Minibinder design against the bacterial nitrite reductase (NADH) small subunit

Target sequence: MTAVLEPTWVNVCALRMLPPEHGVAVLLPSGEQIAVFRTQDDELFALDNLDPVSGAAVLSRGIVGDRAGRPVVSSPMHKQAFDLRTGRCLDDPTIFVRAHPVRLVAETVQVGRP

Starting binder, 71 residues: MEDEIELKFPGGLRIRLTVDRDGDEPQLIATVRYVDDDDDDDDPSDRHIFIFPLADAPRGLAQILEEARRQ

This is the structural model for those sequences.
């Protein structure tokens, strides 16, 4: 059996509902929370909303920014920066959050799920 | 065609609810903010946006209120 490489796309919201330089918390019916971010350059990223350091679902409240051309979000709890593309913590390589695929289809933001 | 309601709670908590019906499933958009004294009212970083299916509203709102109570 070949592993399925195509995600299941879940509608999140219209793009207009996601302000630039901000994140939103998407509360899935499963109970999971996905933080979806929009940068000033209109790139979209999605990470698990659970901050693994604090145990609080707060990553969508983080400050979106840039470190040397790398889009990041800084957690409000401990100010760790997470790479928006990969979910890796820039300051501690043992810490990461899961990154999820995201796309824009007909002005609707969708997040990819396994 | 969006409906908008703002809920006001003690302690300055405000939750604006908007329904987005443009997709296959209506989404509830909850914009949570805390209004304090005038010095803090202009901080846009105090807004927290939650999005979930309208059909999941009881669980989604309960989760938001529980998180707000802890603060």

The site centres on the target strand from Val24 to Leu28, which pairs with the binder's fourth strand. Target Cys13, Arg16 and Met17 face the binder's sheet and an adjoining loop, target Leu27 and Gln33 meet its helix, and target Arg61 lies by binder His48. All structures and binding effects described here are computed, and none has been measured.

1. R59L lowers predicted affinity. Arg59, on the binder's helix, hydrogen-bonds to the backbone of target Leu28. A leucine side chain cannot donate that bond, which may be why the model no longer places the binder reliably. The starting sequence remains the working design.

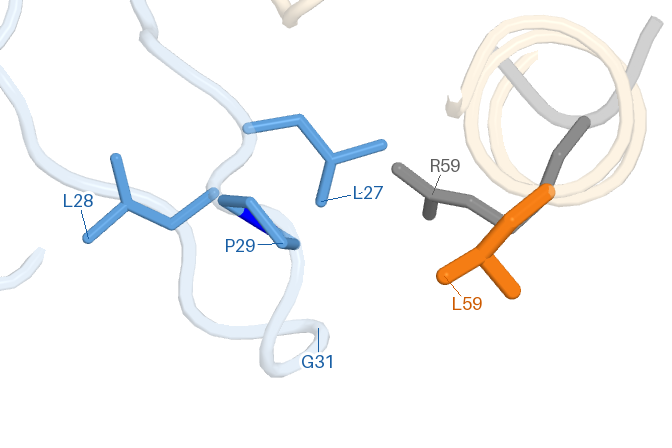
R59L beside target Leu27, Leu28, Pro29 and Gly31, with the old side chain gray, the new one orange and target residues blue. Here and below, any dashes link polar atoms that lie close in one sampled model; the text counts only contacts that most of the models share.

2. D20Y/D22E/G60V is predicted to be damaging and is dropped. In the working design, binder Asp20 hydrogen-bonds to the backbone of target Ala14, Asp22 forms a salt bridge with target Arg16, and Gly60 grazes target Leu27. The edited binder has no dependable pose. Added bulk at 20 or 60 could be responsible, but the edits cannot be separated.

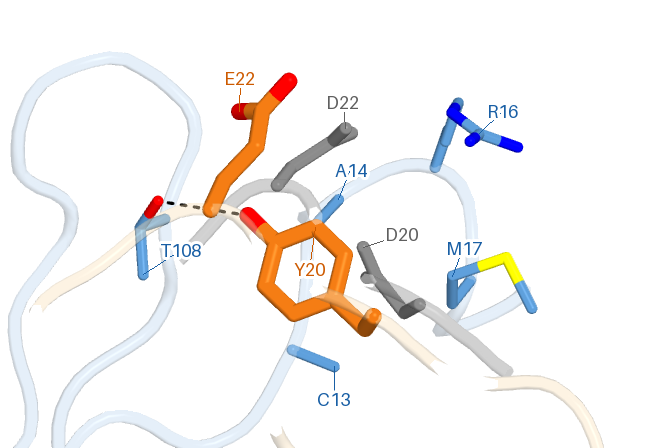
D20Y and D22E near target Cys13, Ala14, Arg16 and Met17.

3. I29L gives much higher predicted affinity and becomes the working design. This third-strand residue rests against target Met17 before and after. Nearby, binder Asp20 gains contact with target Cys13 and Met17, and binder Asp22 with target Ala14. Moving the side chain's branch away from the backbone may let the sheet settle closer, though the contacts explain the size of the gain only partly.

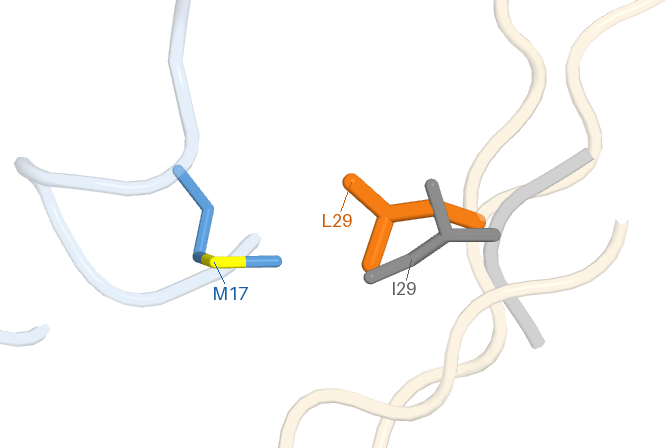
I29L with target Met17.

4. I64P makes the design far less likely to bind, by the model, and is discarded. Binder Ile64 lies against target Leu27, whereas the proline variant has no reliable placement. Proline lacks the amide hydrogen a helix needs, so it probably distorts the helix as well as removing a hydrophobic contact.

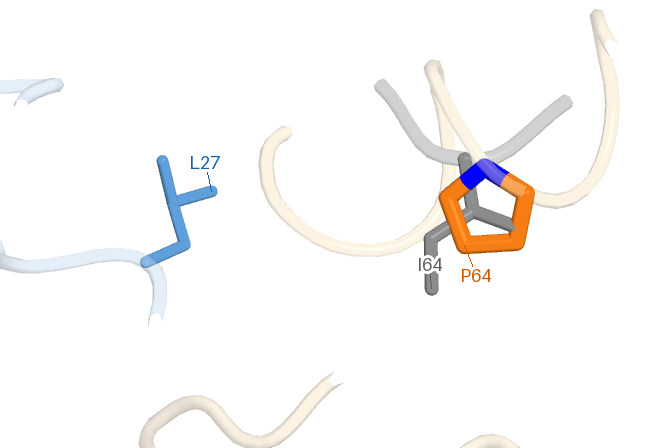
I64P beside target Leu27.

5. Q27L/H48Q is predicted to be advantageous, and both edits are kept. Binder residue 27, on the third strand, trades contact with target Asn11 for Cys13 and Met17, nonpolar partners that suit leucine. Where binder His48 leans on target Arg61, Gln48 hydrogen-bonds to target Asn49, Ser60 and the Ala57 backbone. Either edit could supply the gain. Elsewhere, binder Asp20 leaves target Cys13 and Ala14 for a salt bridge with Arg16, binder Ile51 exchanges target Val12 for Met17, and the backbone of binder Ser45 bonds to target Arg61.

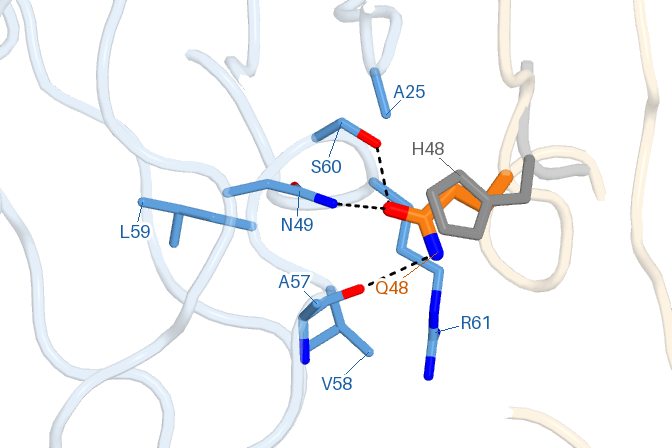
H48Q among target Asn49, Ala57, Ser60 and Arg61.

6. D22E leaves predicted affinity about the same and is not adopted. Binder Asp22, in a loop, by now only brushes target Arg16. The longer glutamate lies along it and forms a salt bridge, perhaps offset by the cost of ordering and desolvating a flexible charged side chain.

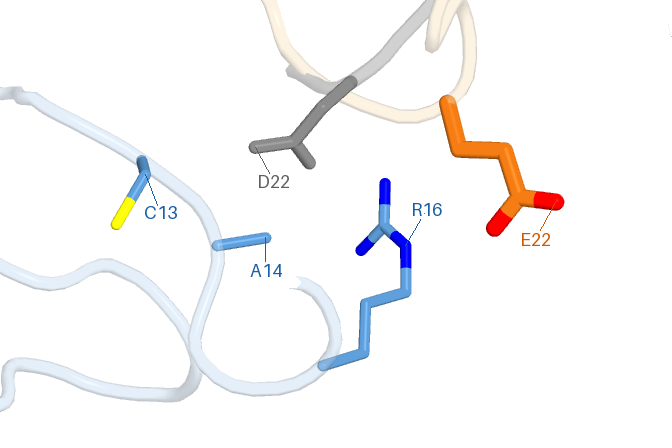
D22E near target Cys13, Ala14 and Arg16.

7. D46N is predicted to be tolerated, with no gain, so the working design stands. Binder Asp46 makes glancing contact with target Arg61, and asparagine has no lasting partner. The charge at this loop position seems to contribute little.

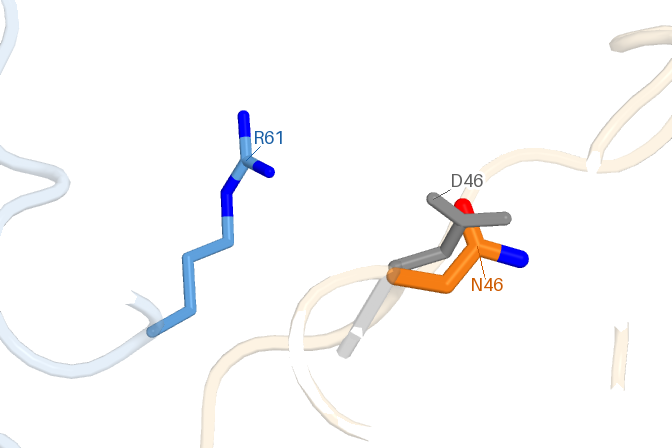
D46N with target Arg61.

8. E67R sharply lowers predicted affinity and is rejected. Glu67, on the binder's helix, hydrogen-bonds to target Gln33; with arginine, the model finds no convincing pose. Arginine is longer, oppositely charged and unable to accept a hydrogen bond with its side chain, any of which could matter.

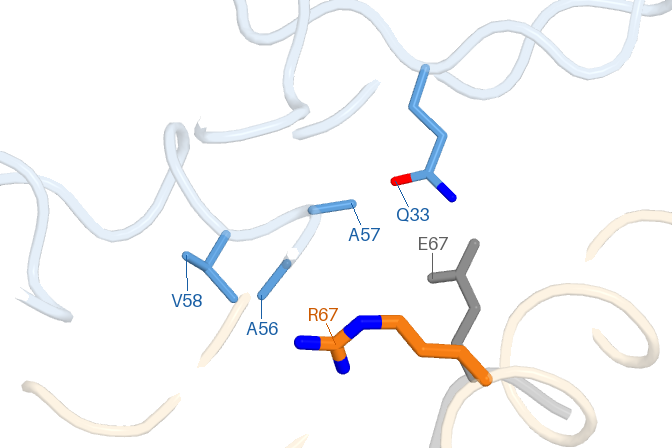
E67R near target Gln33, Ala56, Ala57 and Val58.

9. I51N/E67Y is predicted to be very damaging and is not kept. Binder Ile51 sits against target Cys13, Met17 and Val24 while its backbone pairs with target Ala25 and Leu27. The edited binder cannot be placed with confidence. Asparagine would put a polar amide in that nonpolar patch, and tyrosine might disrupt the bond to target Gln33; either could be at fault.

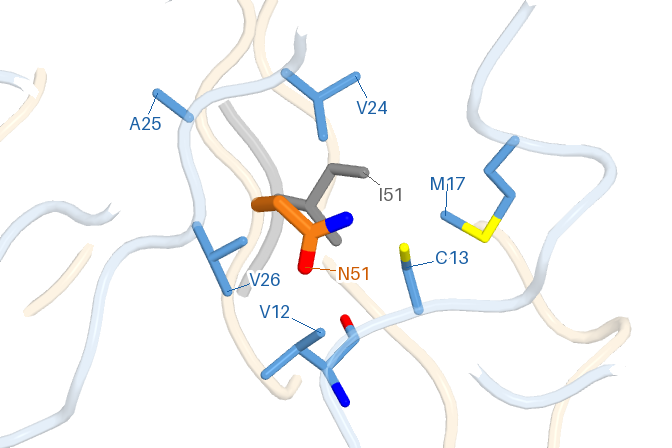
I51N, laid onto the earlier design's pose, near target Cys13, Met17, Val24 and Ala25.

10. S45W/I49M/Q63L yields a design much less likely to bind, by the model, and is set aside. Binder Trp45 keeps the backbone bond to target Arg61 and adds contact with target Ile63 and Pro76. Binder Met49 preserves the strand pairing and the contact with target Val24. Binder Leu63 still meets target Leu27 but loses glutamine's packing and hydrogen bond at target Gly31. Binder Gln48 gains contact with target Arg61 but loses its bond to Asn49, and binder Glu67 loses target Gln33. The lost hydrogen bonds may outweigh the new packing.

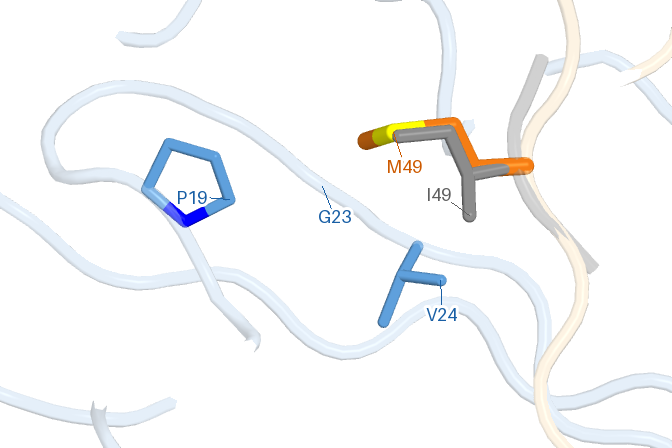
I49M beside target Pro19, Gly23 and Val24.

11. L27F has little effect on predicted affinity, and leucine stays. Binder Phe27 retains target Cys13 and Met17 and also reaches Val12, while binder Ile64 picks up contact with target Leu27. Leucine apparently covers the useful part of this patch already.

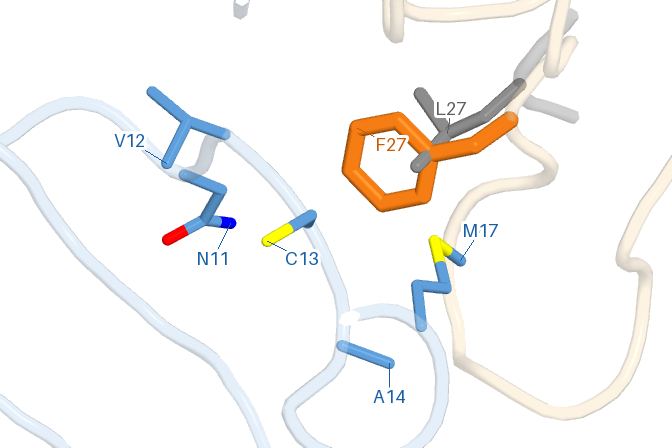
L27F near target Val12, Cys13 and Met17.

12. D22E/G60A/E67Q raises predicted affinity, and all three edits enter the working design. Binder Glu22 forms the salt bridge with target Arg16, and Ala60, like glycine, only grazes target Leu27. Binder Gln67 keeps the bond to target Gln33 and adds one to the Ala57 backbone, plausibly because an amide can both donate and accept. Binder Arg59 gains a bond to the backbone of target Pro29, and binder Gln48 and Ile64 gain packing against target Arg61 and Leu27, respectively. D22E alone is neutral, which points to the helix edits or the combination.

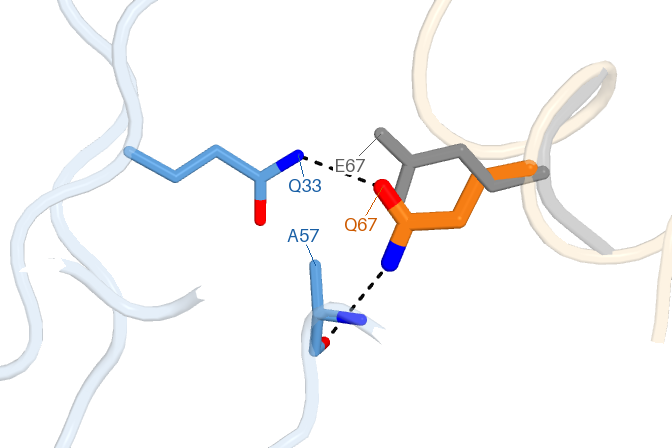
E67Q with target Gln33 and Ala57.

13. F52Y is predicted to be strongly damaging and is dropped. Both rings contact target Leu27 from the binder's fourth strand. With tyrosine, however, binder Phe50 loses target Leu27, binder Leu27 loses target Cys13, and binder Gln48 loses its bond to target Asn49. The added hydroxyl may fit poorly and shift the sheet.

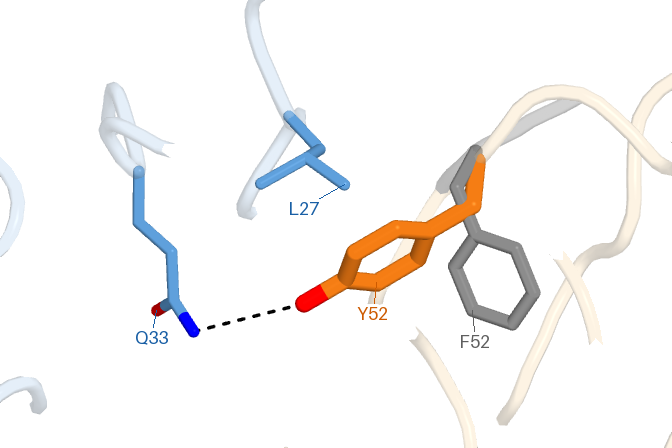
F52Y beside target Leu27 and Gln33.

14. I49T leaves the design about as likely to bind, by the model, and is not carried forward. Binder Thr49 keeps the contact with target Val24 and the backbone pairing with Ala25, although binder Gln48 slips off target Arg61. Threonine is beta-branched like isoleucine and probably supports the strand similarly.

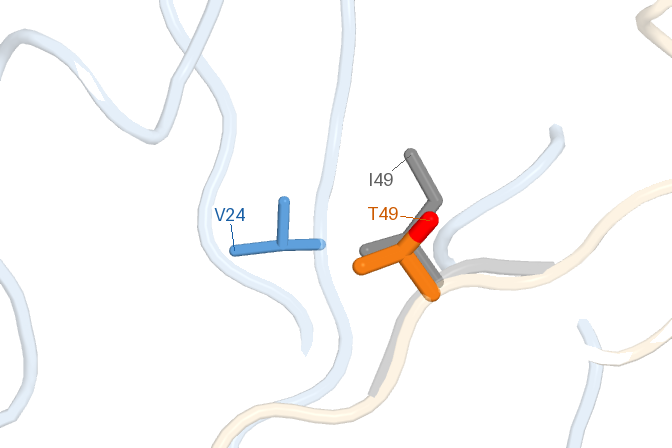
I49T with target Val24.

15. R47Y/R59I/Q63L gives far lower predicted affinity and is discarded. Binder residue 47 is marginal either way, skimming target Arg61 and, as tyrosine, His22 too. Binder Arg59 and Gln63 together bond to the target backbone at Leu28, Pro29 and Gly31, whereas their aliphatic replacements hold no steady contact. Binder Gln48 also loses its bond to target Asn49. Losing the helix's polar anchors is a likely cause, consistent with designs 1 and 10.

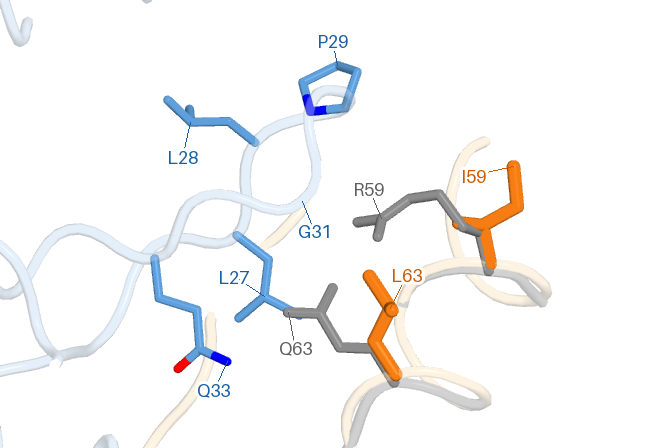
R59I and Q63L near target Leu27, Leu28, Pro29 and Gly31.

16. Y34R is predicted to be tolerated without benefit, and the working design is unchanged. Neither side chain at this third-strand binder position makes sustained contact with the target, which probably explains the indifference.

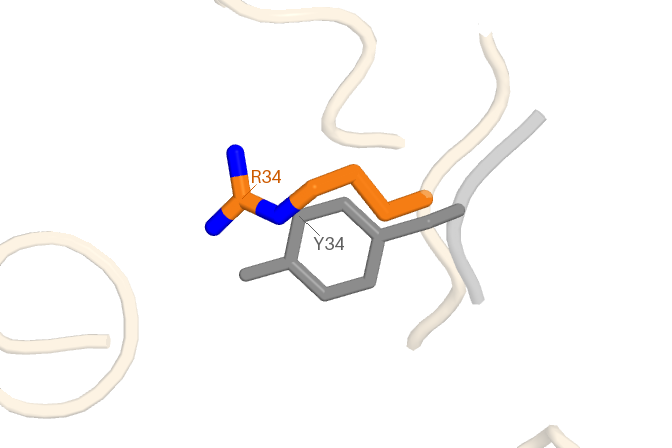
Y34R, with no target residue close enough to draw.

The best is design 12, which carries D22E/Q27L/I29L/H48Q/G60A/E67Q and has much higher predicted affinity than the start.

Final binder: MEDEIELKFPGGLRIRLTVDREGDEPLLLATVRYVDDDDDDDDPSDRQIFIFPLADAPRALAQILEQARRQ

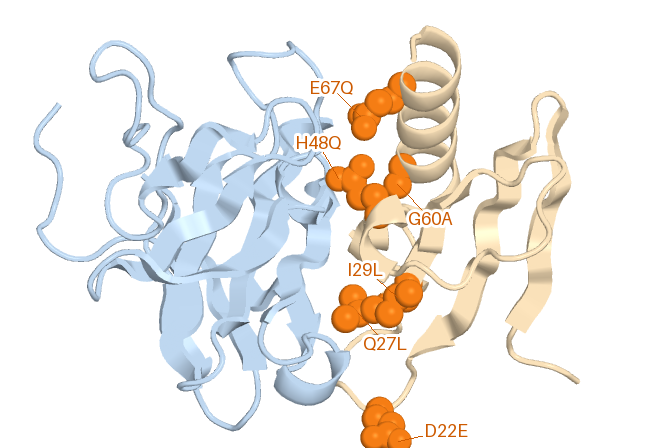
The final complex, with the target pale blue, the binder pale orange and side chains that differ from the start as orange spheres.

The predictions favor a binder strand that pairs with target Ala25 and Leu27 through positions 49 and 51, surrounded by hydrophobic side chains. Binder Leu27 and Ile51 cover target Cys13 and Met17, while binder Phe50, Phe52 and Ile64 gather around target Leu27. Leucine is strongly preferred to isoleucine at binder position 29, although it is not among the final design's main contacts. Binder position 27 also tolerates phenylalanine, and 49 threonine.

Around that core, the model favors polar side chains: binder Gln48 toward target Asn49, Ala57 and Ser60; binder Arg59 and Gln63 toward the target backbone at Leu28, Pro29 and Gly31; and binder Gln67 toward target Gln33 and Ala57. Acidic residues at binder positions 20 and 22 meet target Arg16, though the extra salt bridge from 22 brings no predicted gain alone.

In the binder, the predictions argue against proline at 64, tyrosine at 52, arginine at 67 and leucine at 59. Asparagine at 51 and leucine at 63 are also suspect, but appear only alongside other edits.